# Fitting a minibinder to a Nocardia nitroreductase

The binder covers a largely helical surface of Nocardia nitroreductase, where leucines, valines and a tryptophan lie among positively charged arginines. It is a 75-residue minibinder that meets this surface with two helices. All structures here are modeled, so every effect on binding is a prediction rather than a measurement.

Target sequence: MGHRIETAVHYGEQVPRNPLSAVGRAIARRPSVMRAAPAVVRLERLVRRLSGGRRGVLDIAGLPSMELTVTGRKSGLPRTVSLLYVPDGPDTYLLVGSNWGRPGHPAWSANLDAAEHAEIHSGGERFKVRVRRLAGPERDSAWQRAVAYWPGYTMEQRLAGPRVFRIYQLSRI

Starting binder: SLKGLSAAELQQVREELIEAAYRTFNVFMGGMQDAEEEGMDPEEIEAEFAAAVDEHERRLAELEQAEAELEEAEQ

Predicted complex (target, then binder):
Amino acid sequence: MGHRIETAVHYGEQVPRNPLSAVGRAIARRPSVMRAAPAVVRLERLVRRLSGGRRGVLDIAGLPSMELTVTGRKSGLPRTVSLLYVPDGPDTYLLVGSNWGRPGHPAWSANLDAAEHAEIHSGGERFKVRVRRLAGPERDSAWQRAVAYWPGYTMEQRLAGPRVFRIYQLSRI
Amino acid sequence: SLKGLSAAELQQVREELIEAAYRTFNVFMGGMQDAEEEGMDPEEIEAEFAAAVDEHERRLAELEQAEAELEEAEQ
Repeated sequence: MGHRIETAVHYGEQVPRNPLSAVGRAIARRPSVMRAAPAVVRLERLVRRLSGGRRGVLDIAGLPSMELTVTGRKSGLPRTVSLLYVPDGPDTYLLVGSNWGRPGHPAWSANLDAAEHAEIHSGGERFKVRVRRLAGPERDSAWQRAVAYWPGYTMEQRLAGPRVFRIYQLSRI
Repeated sequence: SLKGLSAAELQQVREELIEAAYRTFNVFMGGMQDAEEEGMDPEEIEAEFAAAVDEHERRLAELEQAEAELEEAEQ
């Protein structure tokens, strides 16, 4: 087996890499996202080519995730959804209703508007939380903390247009 | 059309394509989350995502050709 001179391989940064970071792989474990993985790889390569290797679509991979169970507003039945969140203290979590930058509010936020409590499943632990929708200056302060934690929220706000994202504080009981 | 654009204008197109790619990804992830919550058929969401990626790749090729033509004309 022969070895090539390392300096002759200047395309290494363009060589396909595992398209999914550890956090992105956690998001992609959903069966439907895994079926789309080839297109996610193509999109990641496209963005890195456009940005000279400085950016990728998986830059959102820095947010932790949870499963949130809340009573469905219309059905009265438990509804469970996988969400990204912003830690806001040892027993406090922020949910930002960015809906991935789409123009409408996420469907789960209507359920949280009607709820006083929900259940979180994260890291193998399940526990109840009190739900509070933030308003006014408190909401604005939480927004600034969320953006400081993950600046991508500013891009999502631009994509969503004039919609003001709903922000919920979840506090462990 | 990208014909006749300056280097600065082509750079702006490049930035717009990056933002379009992020929007495509965000729409896809939001659609997958909707499908999980509401029991929607994810196959249509997947197909729309793949088609959008195809279009972005076509736009990238057009951009790179315009950039190459501009560089050749400036020699």

Every mutation is in the binder. Each mutant is built from and compared with the baseline, the best design so far.

## Mutant 1

Problem: What does Arg14Ile + Gln33Trp + Phe49Tyr do to the starting design?

Solution: Predicted affinity falls sharply, and the complex cannot be modeled reliably. In the baseline, Arg14 hydrogen-bonds to the target's Leu50 backbone and Gln33 to its Trp100, while Phe49 rests on its Ala39, Val40 and Leu43. Losing polar bonds or burying a hydroxyl could each be costly.

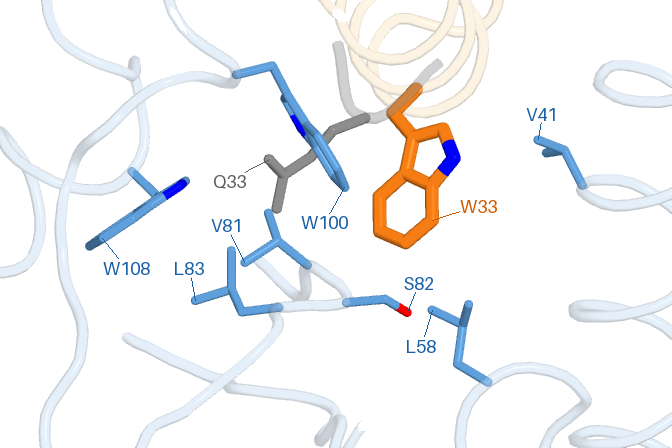
Gln33Trp near target Val81, Ser82 and Trp100, with the old side chain gray, the new one orange and target residues blue. Dashes in these pictures mark polar contacts in a single prediction; the description keeps to bonds found in a majority of the models.

## Mutant 2

Problem: How does the second helix take Glu46Leu + Glu57Thr?

Solution: Predicted affinity is essentially unchanged, and the baseline stays. Salt bridges to target Arg35 and Arg42 disappear, but Leu46 lies against target Arg35 and Ala36, and Thr57 hydrogen-bonds to target Arg42. These replacements may offset the loss.

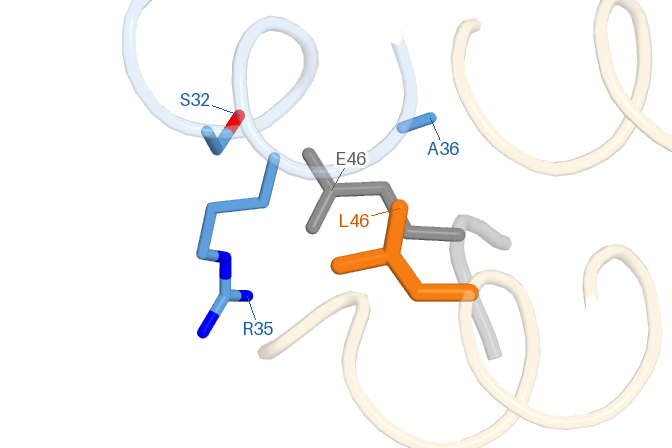
Glu46Leu beside target Ser32, Arg35 and Ala36.

## Mutant 3

Problem: What follows from Glu19Asp + Glu37Met in the first helix?

Solution: Predicted affinity is much higher, and this mutant becomes the baseline. Glu37 only grazed target Val81, whereas Met37 nestles among target Val70, Arg79, Val81, Ala107, Trp108 and Asn111. Binder Asp34 also gains a hydrogen bond to the target's Ala107 backbone. Position 19 trades a salt bridge with target Arg158 for contact with target Met1. A flexible, nonpolar side chain filling a pocket is the likeliest explanation, though neither mutation is tested alone.

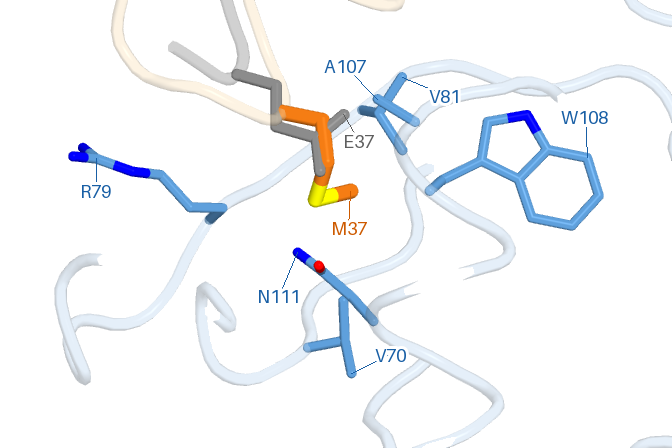
Glu37Met among target Val70, Arg79, Val81, Ala107, Trp108 and Asn111.

## Mutant 4

Problem: How does Ala21Gln + Glu57Ser + Leu63Glu compare?

Solution: Predicted affinity is far lower, with no trustworthy binding arrangement. Ala21 sat against target Leu43, Glu57 paired with target Arg42, and Leu63 skimmed target Leu50. Glutamine may be too large for that nonpolar spot, but the causes cannot be separated.

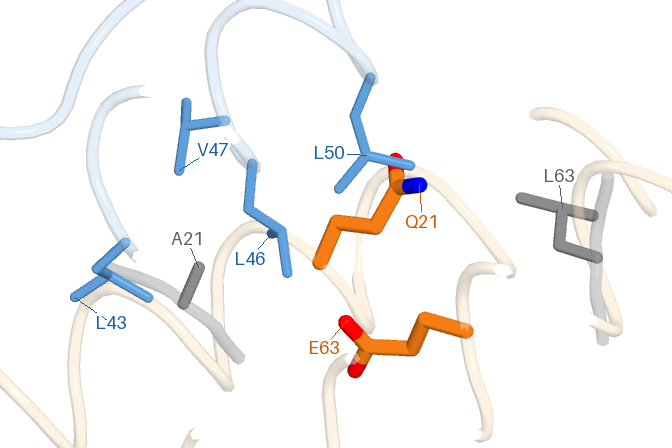
Ala21Gln and Leu63Glu near target Leu43, Leu46, Val47 and Leu50, with the mutant overlaid on the baseline pose.

## Mutant 5

Problem: What is the effect of Ala21Ser + His56Asn?

Solution: Predicted affinity falls. The binder shifts, and Ser21 hydrogen-bonds to the target's Ala28 backbone, where Ala21 had touched target Leu43. Asn56 loses the histidine's contact with target Leu46, and binder Arg14 and Leu17 leave target Leu50. The new contacts apparently do not repay those losses.

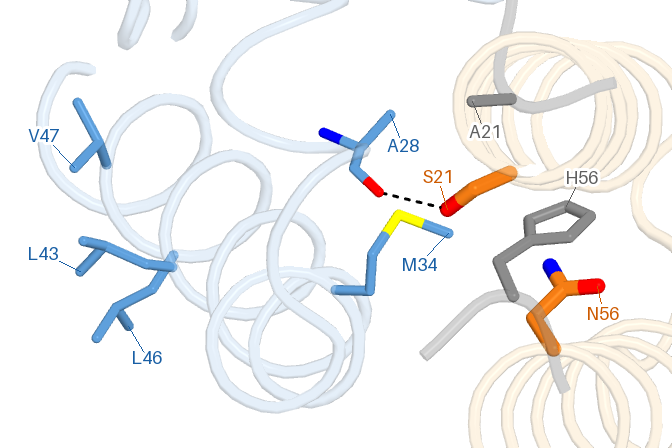
Ala21Ser and His56Asn with target Ala28, Met34, Leu43, Leu46 and Val47.

## Mutant 6

Problem: Where does Asp34Glu + Glu38Gln + Asp54Met lead?

Solution: Predicted affinity falls steeply. Glu34 keeps the charge but loses aspartate's links to target Arg102 and Ala107, suggesting that length matters here. Gln38 no longer holds target Ala107, and neutral Met54 cannot form the salt bridge to target Arg42.

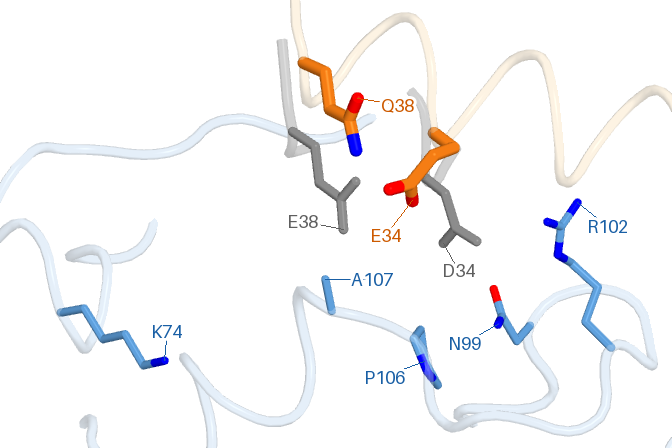
Asp34Glu and Glu38Gln near target Arg102, Pro106 and Ala107.

## Mutant 7

Problem: What happens with Phe25Val + Asp54Val?

Solution: Predicted affinity is much lower, and the binder adopts a different pose. Phe25 spanned target Leu43, Val57 and Leu58; Val25 meets target Met34 instead. Val54 gives up the pairing with target Arg42. Valine is probably too small to replace the ring, though the lost charge may contribute.

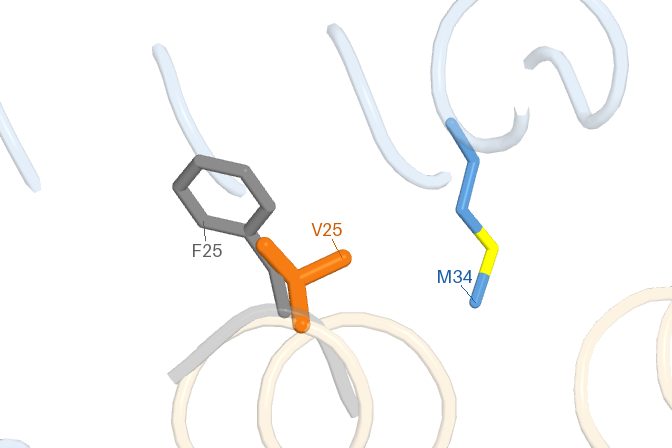
Phe25Val by target Met34, with the baseline binder overlaid on the new pose.

## Mutant 8

Problem: How does Asn26Ser + Met37Lys fare?

Solution: Predicted affinity falls a long way, and the binder slips. Ser26 loses asparagine's hydrogen bond to the target's Trp100 backbone, while Lys37 keeps none of methionine's pocket contacts. A positive charge plausibly fits poorly in a largely nonpolar pocket beside target Arg79.

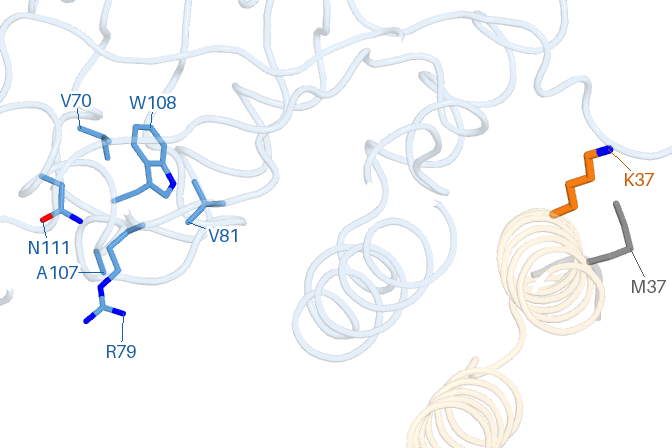
Met37Lys with target Val70, Arg79, Val81 and Trp108.

## Mutant 9

Problem: What comes of Val27Lys + Gln33Met?

Solution: Predicted affinity is lower. Met33 still touches target Val81 and Trp100, but lacks glutamine's hydrogen bonds to the target's Ser82 backbone and Trp100. Lys27 makes no lasting contact, where valine brushed target Arg102. Nonpolar contact alone seems insufficient at position 33.

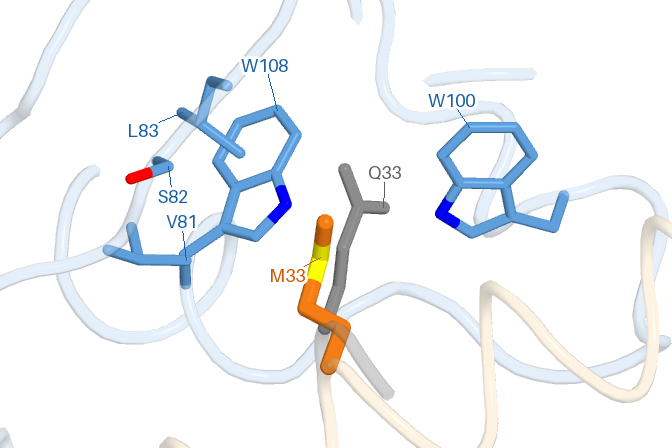
Gln33Met near target Val81, Ser82 and Trp100.

## Mutant 10

Problem: How does the first helix respond to Arg14Met + Arg23Lys + Gly31Leu?

Solution: Predicted affinity is far lower, and the binder's placement becomes uncertain. Methionine cannot reproduce Arg14's side-chain hydrogen bond to the target's Leu50 backbone. Arg23 and Gly31 were only at the fringe of target Arg102, so their contacts explain little.

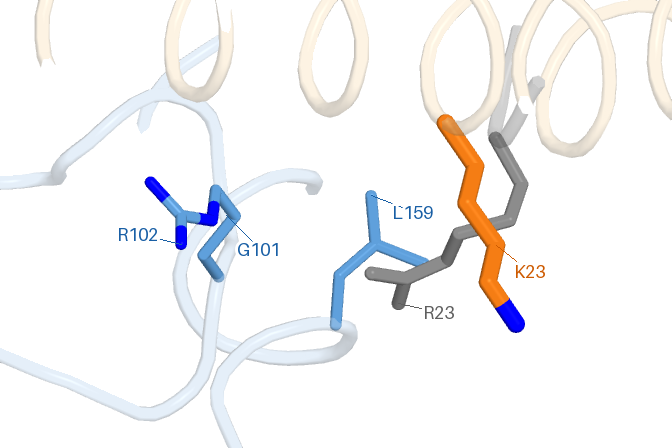
Arg23Lys near target Gly101, Arg102 and Leu159.

## Mutant 11

Problem: What does Asn26Leu + Gly30Gln + Glu38Tyr bring?

Solution: Predicted affinity falls heavily as the pose shifts. Leu26 touches target Trp100 and Met155 but drops asparagine's hydrogen bond. Gln30 lacks glycine's backbone bond to target Arg102, and Tyr38 loses touch with target Ala107. Added bulk may keep the helix from settling against this loop.

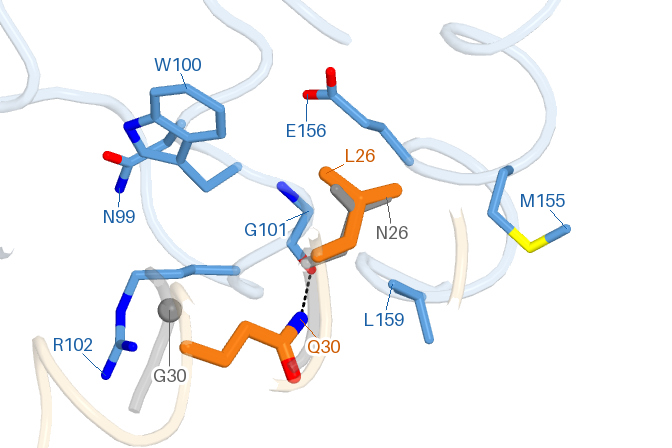
Asn26Leu and Gly30Gln near target Trp100, Gly101, Arg102 and Met155.

## Mutant 12

Problem: What results from the aromatic pair Leu17Tyr + Gln33Phe?

Solution: Predicted affinity is much lower. Tyr17 retains leucine's contact with target Leu50. Phe33 leans on target Arg30 and Trp100 without glutamine's hydrogen bonds, and binder Asp34 loses target Ala107. This again suggests that position 33 needs a polar group.

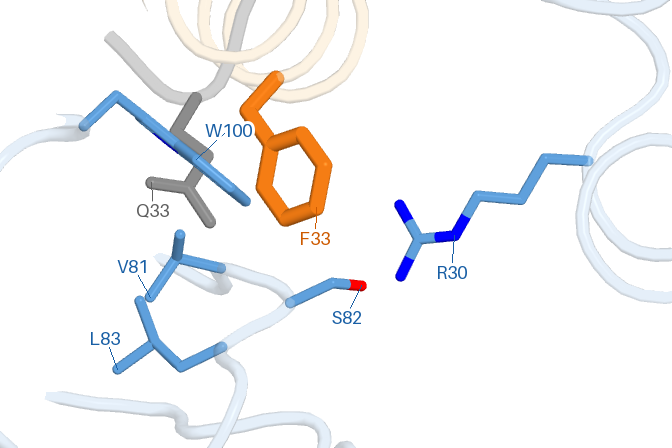
Gln33Phe with target Arg30, Val81, Ser82 and Trp100.

## Mutant 13

Problem: How does Leu17Asp + Phe25Lys + Asp34Gly perform?

Solution: Predicted affinity falls drastically, and no dependable pose emerges. Charges replace side chains that covered target Leu50, Leu43, Val57 and Leu58, where burial would probably be costly. Gly34 also removes the salt bridge to target Arg102.

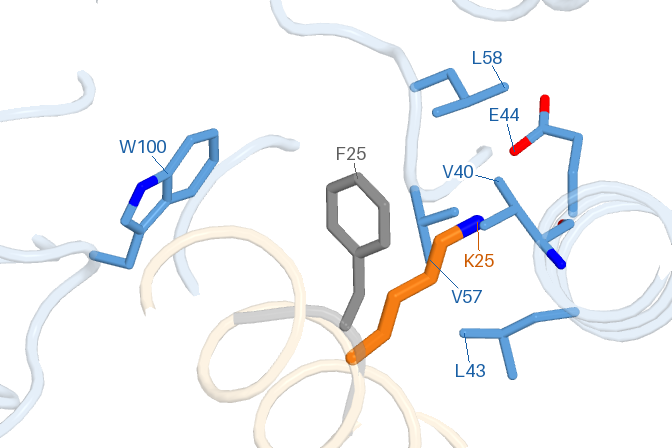
Phe25Lys near target Leu43, Val57 and Leu58, with the mutant overlaid on the baseline pose.

## Mutant 14

Problem: What changes with Asp34Trp + Glu46Asp + Leu60Trp?

Solution: Predicted affinity is far lower, and the modeled complex is doubtful. Asp34 paired with target Arg102, Glu46 paired with target Arg35, and Leu60 lay on target Leu46 and Leu50. Tryptophan cannot form a salt bridge and may crowd either site.

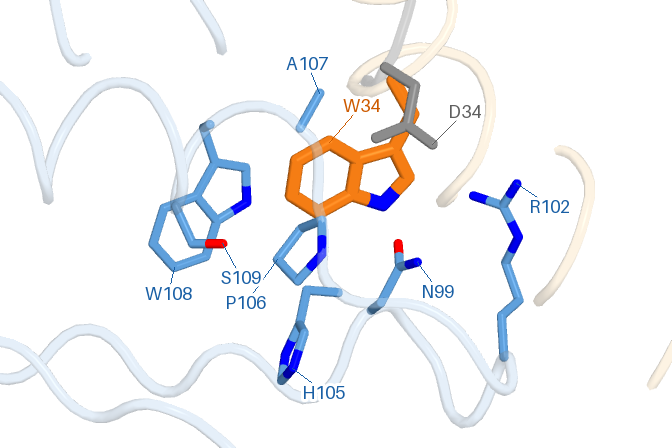
Asp34Trp near target Arg102, Pro106 and Ala107, with the mutant overlaid on the baseline pose.

## Mutant 15

Problem: What is the outcome of Ala21Ser + Val27Ala + Pro42Tyr?

Solution: Predicted affinity rises, making this the new baseline. Tyr42 keeps proline's contact with target Ser32 and also reaches target Arg30, whose flat charged group can suit an aromatic ring. Ser21 only skims the patch around target Leu43, and Ala27, like valine, grazes target Arg102. Tyrosine is a plausible contributor, but is not isolated. Ala21Ser also appears in mutant 5, so its own effect remains unclear.

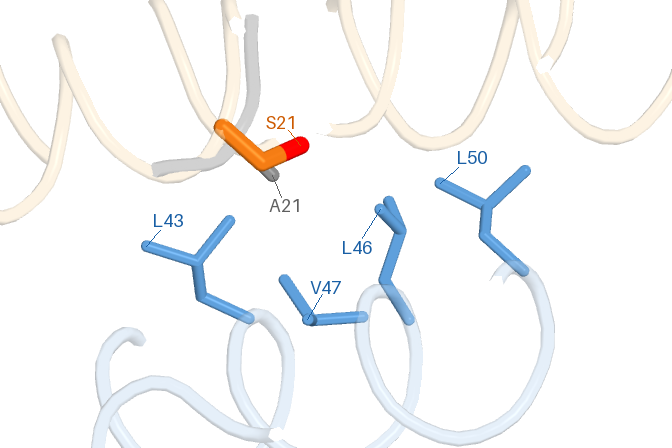
Ala21Ser near target Leu43, Leu46, Val47 and Leu50.

## What the target wants

The best design carries Glu19Asp + Ala21Ser + Val27Ala + Glu37Met + Pro42Tyr, and its predicted affinity is much higher than the starting binder's.

Final binder: SLKGLSAAELQQVREELIDASYRTFNAFMGGMQDAEMEGMDYEEIEAEFAAAVDEHERRLAELEQAEAELEEAEQ

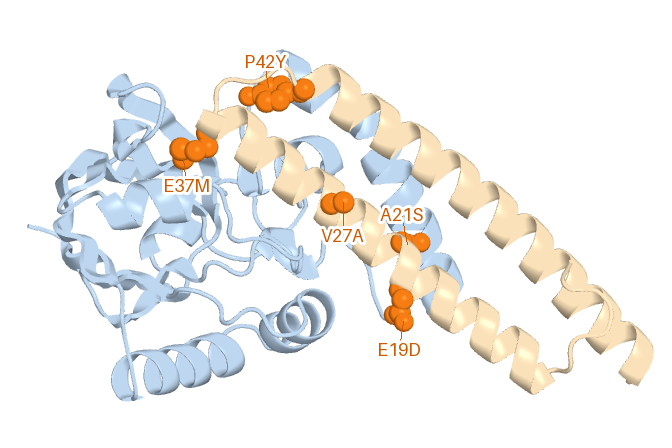
The final complex, with the target pale blue, the binder pale orange and side chains that differ from the start as orange spheres.

The predictions favor nonpolar binder side chains on the target's leucine- and valine-rich helices: Leu17, Ile18, Phe25, Phe49 and Leu60. They also favor methionine at position 37, in the pocket by target Val81 and Trp108, and accommodate tyrosine at 42.

Along the target's Trp100 to Ala107 stretch, they favor a close polar fit from binder Asn26, Gly30, Gln33 and Asp34. Elsewhere, binder Arg14 bonds to the target's Leu50 backbone and Asp54 pairs with target Arg42, while the salt bridges from binder positions 46 and 57 appear replaceable.

Because the mutations come in groups, these preferences are inferences. The predictions argue against charges at binder positions 17, 25 and 37, shrinking Phe25, adding bulk at 21, 30 or 34, and trading the hydrogen bonds of Asn26 or Gln33 for nonpolar contact.